# Shaping a minibinder against a halobacterial DUF6908 protein

The target, a DUF6908 domain-containing protein from Halobacteria, has this sequence: MKVVQEILAQFGIHSIEQMDVNESYTVEVPGYNDLTIEKVGQQQISVAHHYVQRCDLMCDPEIVFRVENGEWVPIEYTQHPRVYQRDEDGLQLNGFIERWDRNLRQQGFVEAAEK

The binder starts as this 93-residue design: SPLAELERFLARYMSPEDAREVVEMHRAIEAFPLITPSHVRKFMKKVGERAAKHFGLPDNVTYRVLSEVKERSDGMSLSEIARAVARRLKAEQ

Computed backbone of the complex, before any changes:
Amino acid sequence: MKVVQEILAQFGIHSIEQMDVNESYTVEVPGYNDLTIEKVGQQQISVAHHYVQRCDLMCDPEIVFRVENGEWVPIEYTQHPRVYQRDEDGLQLNGFIERWDRNLRQQGFVEAAEK
Amino acid sequence: SPLAELERFLARYMSPEDAREVVEMHRAIEAFPLITPSHVRKFMKKVGERAAKHFGLPDNVTYRVLSEVKERSDGMSLSEIARAVARRLKAEQ
Repeated sequence: MKVVQEILAQFGIHSIEQMDVNESYTVEVPGYNDLTIEKVGQQQISVAHHYVQRCDLMCDPEIVFRVENGEWVPIEYTQHPRVYQRDEDGLQLNGFIERWDRNLRQQGFVEAAEK
Repeated sequence: SPLAELERFLARYMSPEDAREVVEMHRAIEAFPLITPSHVRKFMKKVGERAAKHFGLPDNVTYRVLSEVKERSDGMSLSEIARAVARRLKAEQ
């Protein structure tokens, strides 16, 4: 997720060790669901689009990455209300991640994070 | 009811309005066909943020408390988690 790393850099975050667990950053682009980047474990980052419905409980999607030595491995995928997948060895999401990365850039999420 | 009891408990740690919102979120999570780790994280964070606001606690303290409760939360219900988070934040005051 190159866009996510660029967004974190705009917030001064250049490595996962710079974040506390539960620390998060949200980027808003009019016309699209908010994007939230959150540290959810010692070496895990969540990237999710959140819906403003049902007490903000809806993610479509959320991917949790294990981040080691700059390598981002997708280990958890959530698409509420019915889809949840987890694989500690890595989910096969490369095509989806490449498309999502491109879409986030085209939708202006990097630009929205710049001040 | 158990949620009414939770709401009365939480009103000691946050505003009555915030306690009501936490219970509404608890109810909304239970209506999902599949409860996910994302649901639990959001619920914990809402409880933590509302109680921390009430006690005037900074984010770094709040995040530490959430992590401590998460480490021991295996097998706990959402109500038990909410009570644990609220108590721990009051203790940090």

The site lies mostly on the target's strands, with loops contributing Arg54, Cys55, His80 and Pro81. The binder faces it with helices 2, 3 and 4 and the loop after helix 2. All structures and outcomes here are computed, not measured. Each step mutates the baseline, the best design so far.

## 1. What does glutamine in place of Phe32 do?

The modelled interface improves, and this becomes the baseline. The loop's phenylalanine lies against target Arg54, Leu57, Met58, His80 and Pro81, whereas glutamine only grazes Met58 and Pro81. Binder Ser38 gains a hydrogen bond to target Glu62, while binder Lys42 loses one to target Asp56's backbone. A smaller, neutral side chain may let the neighbouring helix settle better.

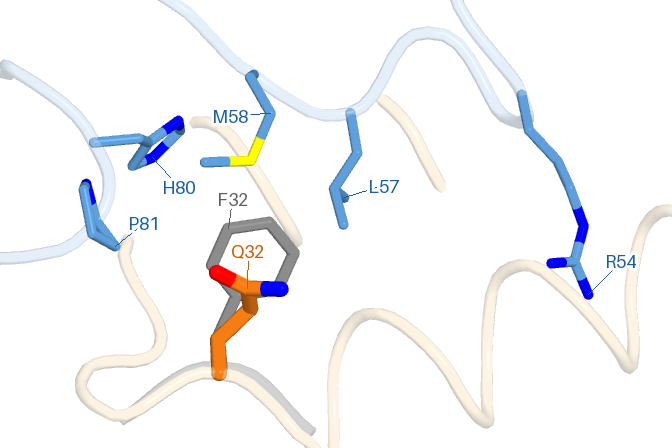
Glutamine (orange) in place of Phe32 (gray), with target Arg54, Leu57, Met58, His80 and Pro81 (blue). These views use one predicted model apiece and draw its polar contacts as dashes; the discussion ignores those that don't recur across predictions.

## 2. How does leucine in place of Met25 fare?

The modelled interface deteriorates, so methionine stays. From helix 2 it rests on target Cys55, while leucine merely brushes Cys55 and Leu57. The shorter, branched side chain probably lacks methionine's flexible reach.

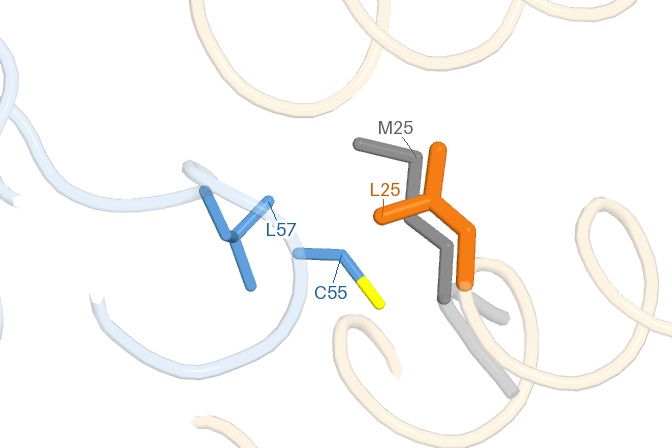
Leucine in place of Met25, near target Cys55 and Leu57.

## 3. What comes of phenylalanine in place of Lys70?

A large deterioration of the modelled interface follows. This helix 4 lysine hydrogen-bonds to the backbone of target Val40, but phenylalanine, with no side-chain donor, finds no lasting contact. Binder Tyr63 also leaves target Glu23.

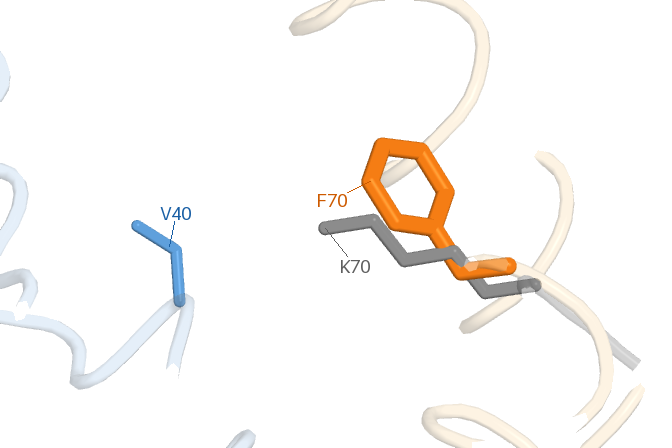
Phenylalanine in place of Lys70, near target Val40.

## 4. What about methionine in place of Glu24 and serine in place of Ala28?

The modelled interface deteriorates, and neither helix 2 mutation is kept. Glutamate skims target Cys55, and methionine only adds a light touch on Arg54. Serine gives up alanine's faint contact with target Leu57, which binder His39 loses too. Either mutation could be responsible.

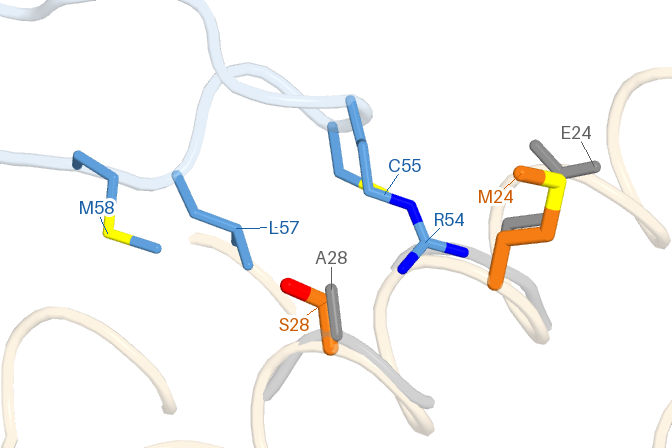
Methionine in place of Glu24 and serine in place of Ala28, with target Arg54, Cys55, Leu57 and Met58.

## 5. What happens with arginine in place of Gln32?

The modelled interface deteriorates sharply. Arginine trades glutamine's light contacts for a salt bridge with target Asp56, but binder Ile29 and His39 come off target Leu57, and binder Thr36 loses its hydrogen bond to target His80. Accommodating the long side chain seems to cost more than the charge pair returns.

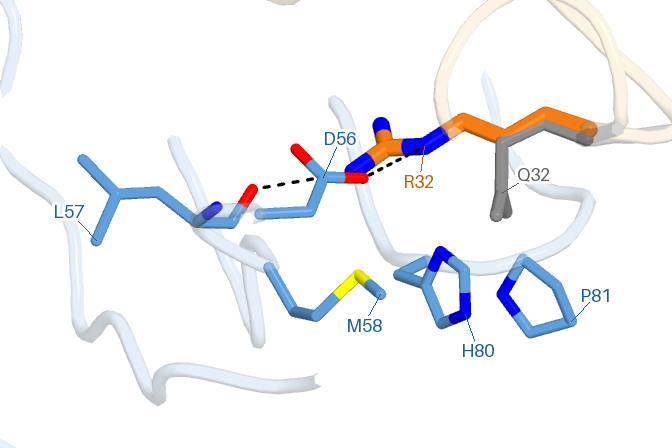
Arginine in place of Gln32, with target Asp56, Leu57, Met58, His80 and Pro81.

## 6. What does isoleucine in place of Lys45 do?

The modelled interface deteriorates so far that the binder cannot be reliably placed. On helix 3, lysine forms a salt bridge with target Glu38 and a hydrogen bond to the Asn22 backbone. A hydrocarbon side chain can make neither, suggesting that these interactions anchor the binder.

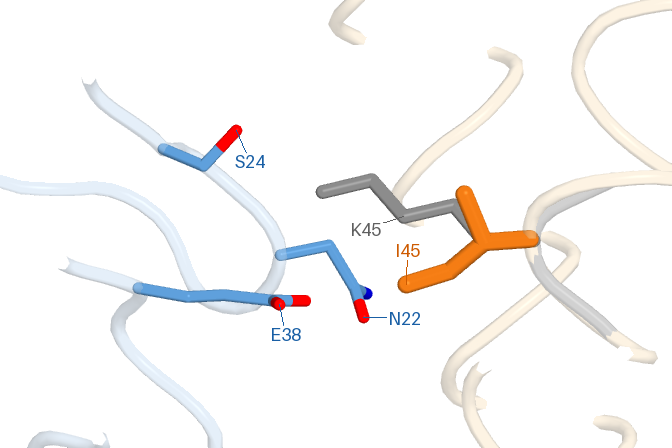
Isoleucine in place of Lys45, laid onto the baseline's pose beside target Asn22, Ser24 and Glu38.

## 7. How does phenylalanine in place of Lys42 fare?

The modelled interface deteriorates. This helix 3 lysine lies along target Leu57 and hydrogen-bonds to its backbone and to His50. Phenylalanine presses against His50, Leu57 and Cys59 without those bonds, while binder Met25 and Ile29 lose their packing. The position may need polarity as well as bulk.

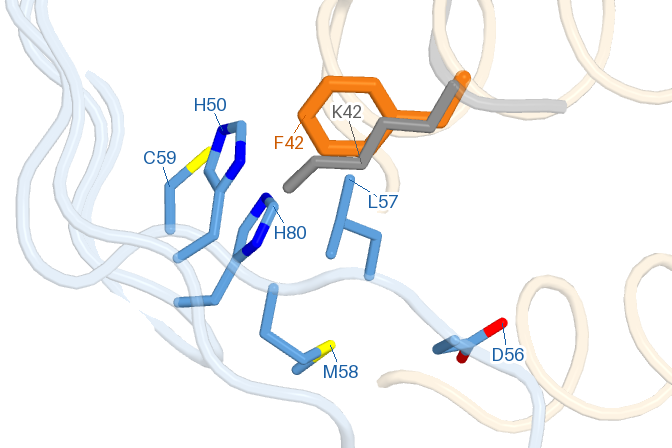
Phenylalanine in place of Lys42, with target His50, Leu57 and Cys59.

## 8. What about alanine in place of Lys45 and tyrosine in place of Leu66?

The modelled interface deteriorates severely, leaving no dependable pose. Alanine cannot reproduce lysine's bonds to target Glu38 and Asn22, and tyrosine enlarges a helix 4 residue that leans on Asn22. Given step 6, losing the lysine could suffice, so tyrosine's effect is unknown.

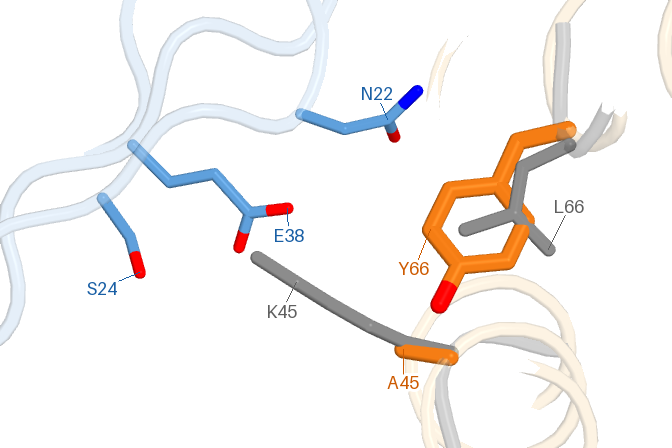
Alanine in place of Lys45 and tyrosine in place of Leu66, laid onto the baseline's pose near target Asn22 and Glu38.

## 9. What comes of lysine in place of Tyr63?

The result is a deterioration of the modelled interface. Both residues, on helix 4, lie against target Asn22 and Glu23 and bond to Asn22 through their own backbone. However, binder Lys45 and Leu66 lose their hold on Asn22. The ring may support this patch better than a flexible chain does.

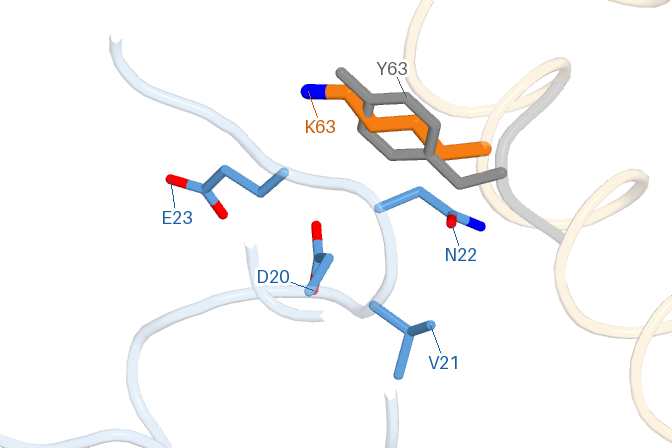
Lysine in place of Tyr63, with target Asn22 and Glu23.

## 10. What happens with valine in place of Ile29 and tyrosine in place of Gln32?

The modelled interface deteriorates greatly. Valine keeps isoleucine's contact from helix 2 to target Leu57. Tyrosine covers target Leu57, Met58, His80 and Pro81, much as phenylalanine does, while binder Leu34 leaves target Arg82. Bulk at 32 is again suspect, though valine may share the cost.

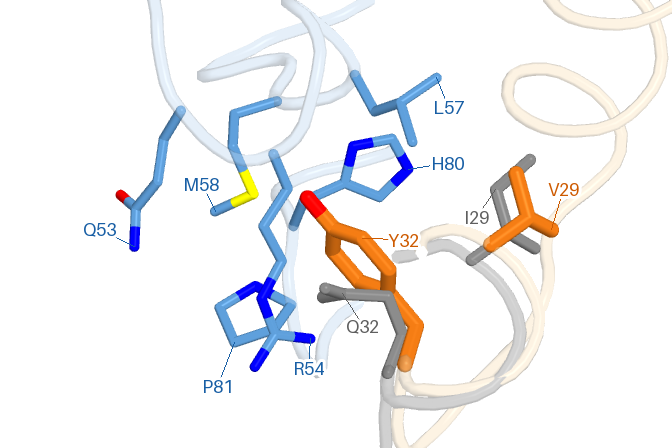
Valine in place of Ile29 and tyrosine in place of Gln32, with target Leu57, Met58, His80 and Pro81.

## 11. What do alanine in place of Pro33 and leucine in place of Arg41 do?

The modelled interface deteriorates heavily, and the binder's position becomes uncertain. In the baseline, the loop proline sits against target Pro81 and Arg82, while the helix 3 arginine crosses target Val40 and pairs with Glu62 and Glu76. Lost rigidity, lost charge or both could matter.

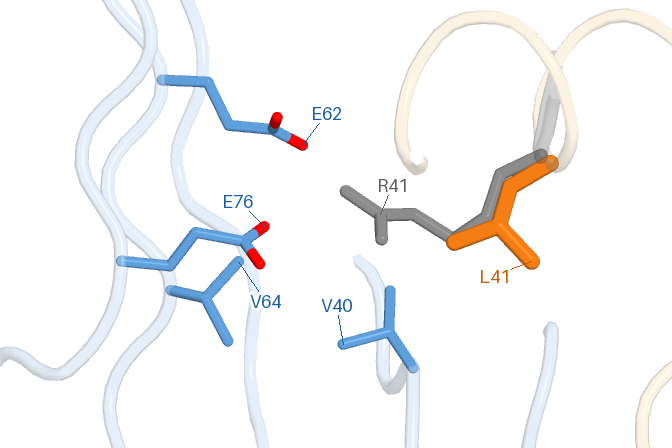
Leucine in place of Arg41, laid onto the baseline's pose near target Val40, Glu62 and Glu76.

## 12. How do valine in place of Pro33 and glutamate in place of Leu34 fare?

Again the modelled interface deteriorates severely, with no trustworthy pose. The original loop pair presents a nonpolar surface to target Pro81 and Arg82. Glutamate could in principle pair with that arginine, but the loop's shape and packing may count for more.

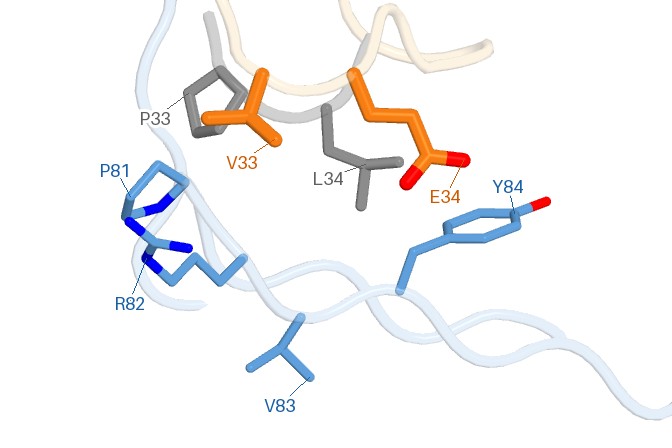
Valine in place of Pro33 and glutamate in place of Leu34, with target Pro81 and Arg82.

## 13. What about alanine in place of Ser38 and arginine in place of Met44?

The modelled interface improves, and both helix 3 mutations join the baseline. Alanine exchanges serine's hydrogen bond to target Glu62 for glancing contacts with Cys59, Glu62 and His80. Neither residue at 44 steadily touches the target, and binder Arg41 loses its bridge to target Glu76. The contacts do not explain the gain, though alanine generally favors helices.

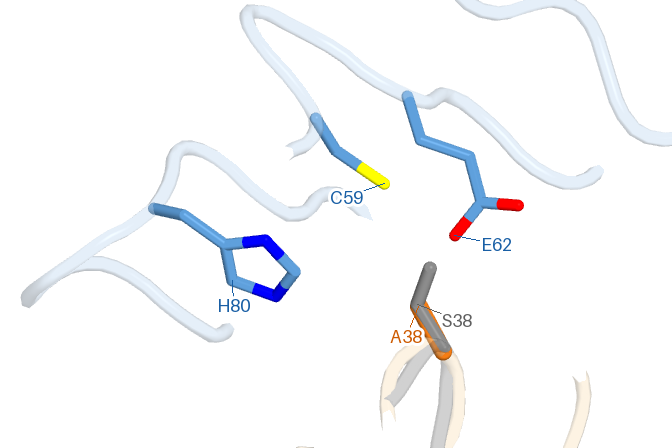
Alanine in place of Ser38, with target Cys59, Glu62 and His80.

## 14. What does glutamate in place of Ala28 do?

The modelled interface is essentially unchanged, so alanine remains. Where alanine just reaches target Arg54, glutamate settles against Leu57, as does binder Met25. There appears to be room for a longer side chain, but this one forms no salt bridge.

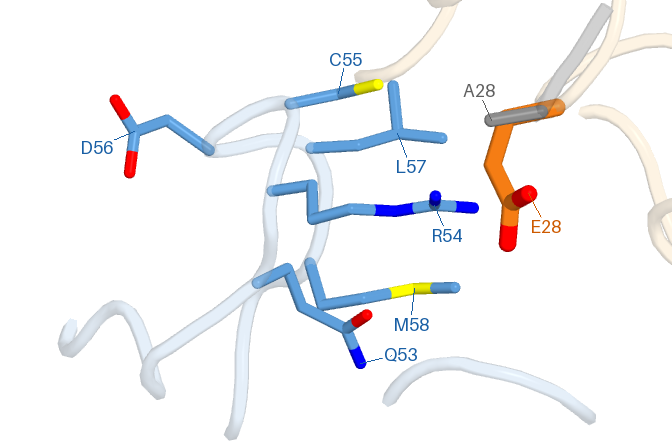
Glutamate in place of Ala28, with target Arg54, Asp56 and Leu57.

## 15. How does methionine in place of Tyr63 fare?

The modelled interface deteriorates. Methionine retains tyrosine's backbone hydrogen bond and its contacts with target Asn22 and Glu23, so no lost contact accounts for the result. As with lysine, a flexible chain may be a poor substitute for a flat ring.

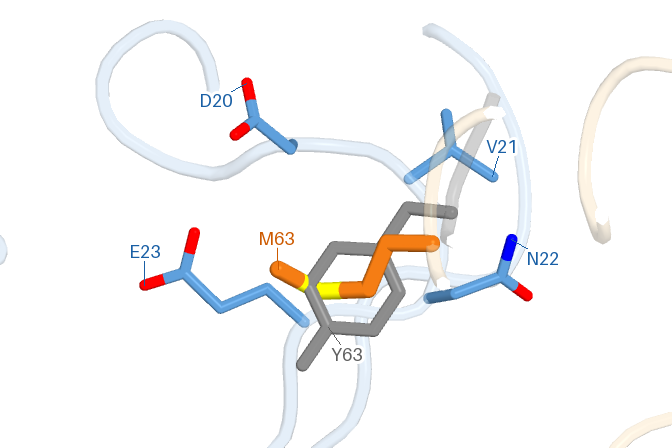
Methionine in place of Tyr63, with target Asn22 and Glu23.

## 16. What happens with histidine in place of both Ala28 and Lys42?

The modelled interface improves greatly, making this the baseline. Unlike alanine, His28 hydrogen-bonds to target Gln53 and Asp56 and nestles against Arg54 and Met58. His42 exchanges lysine's hydrogen bond to target His50 for packing, stays against Leu57 and bonds to its backbone. Binder Glu21 and Glu24 also close on target Cys55. Rings that both pack and hydrogen-bond seem to suit this mixed surface, though neither mutation can be credited alone.

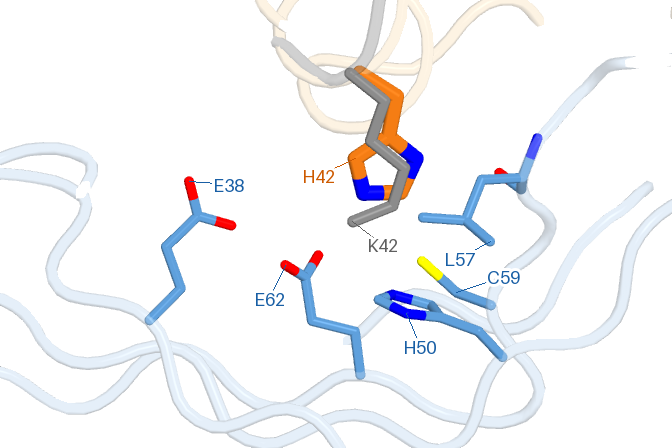
Histidine in place of Lys42, with target His50, Leu57 and Cys59.

## 17. What about phenylalanine in place of Tyr63 and arginine in place of Lys70?

The modelled interface holds about level, and the baseline stands. Phenylalanine preserves tyrosine's contacts with target Asn22 and Glu23, hinting that the hydroxyl is dispensable. Arginine loses lysine's hydrogen bond to target Val40 and only skirts Val21, Val40 and Gly41. The two effects could offset each other.

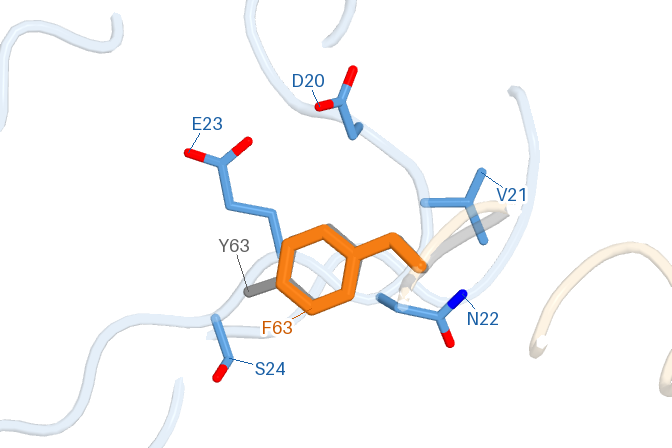
Phenylalanine in place of Tyr63, with target Asn22 and Glu23.

## 18. What do valine in place of Glu21 and tyrosine in place of Arg41 do?

The modelled interface deteriorates drastically, and no reliable pose emerges. In the baseline, the helix 2 glutamate rests on target Cys55, and arginine spans target Val40 to pair with Glu62. Tyrosine lacks that charge, a plausible cause, although valine's part is unresolved.

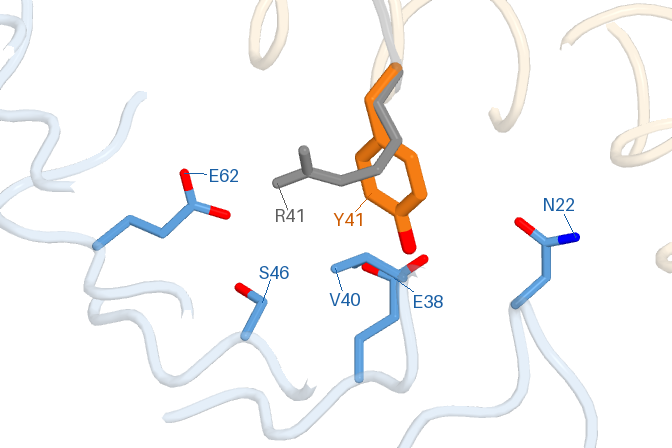
Tyrosine in place of Arg41, laid onto the baseline's pose near target Glu38, Val40 and Glu62.

## 19. How do asparagine in place of Arg41 and arginine in place of Lys45 fare?

The modelled interface deteriorates sharply, so neither is kept. Arg45 maintains lysine's bonds to target Asn22 and Glu38. Asn41 hydrogen-bonds to target Glu38 but abandons Val40 and Glu62, and helix 2 loses contacts with target Gln53, Cys55 and Asp56. The missing reach and charge at 41 are the likelier cause.

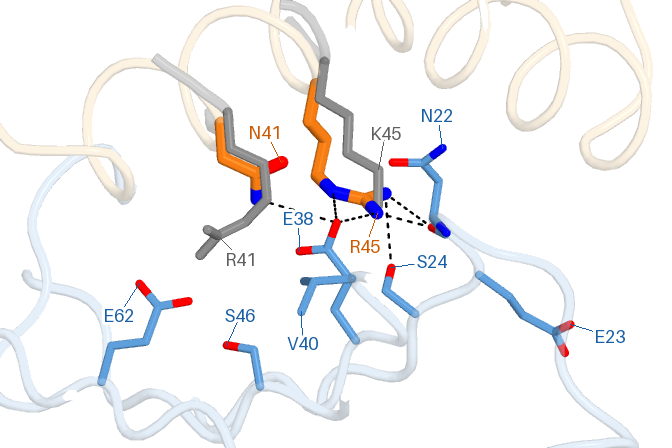
Asparagine in place of Arg41 and arginine in place of Lys45, with target Asn22, Glu38, Val40 and Glu62.

## Which design comes out best?

The design from step 16 does, carrying His28, Gln32, Ala38, His42 and Arg44. Its modelled interface is confidently predicted and far better than the starting one.

Its sequence is: SPLAELERFLARYMSPEDAREVVEMHRHIEAQPLITPAHVRHFRKKVGERAAKHFGLPDNVTYRVLSEVKERSDGMSLSEIARAVARRLKAEQ

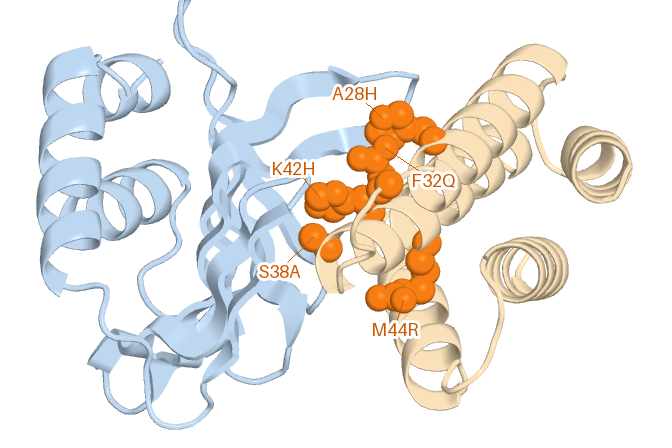
The final complex, with the target pale blue, the binder pale orange and the mutated side chains as orange spheres.

## What does this target want from a binder?

The predictions favor long, positive side chains on helix 3 facing the target's acidic strands: Lys45 for target Glu38 and Asn22, and Arg41 for target Glu62. They also favor histidines together at binder positions 28 and 42, packing and hydrogen-bonding along the target stretch from His50 to Met58, with binder Met25 on target Cys55.

Near target His80, Pro81 and Arg82, the preferred design keeps Pro33, Leu34, Thr36 and His39, with a modest, neutral glutamine at 32. On helix 4, the models favor an aromatic ring at 63 against target Asn22 and a lysine, or possibly arginine, at 70 near target Val40.

The predictions argue against large rings or arginine at binder position 32, phenylalanine at 42 or 70, and flexible chains at 63. Every variant lacking Pro33, Arg41 or a positive charge at 45 fares far worse in the models, although Pro33 and Arg41 are only ever replaced alongside another mutation.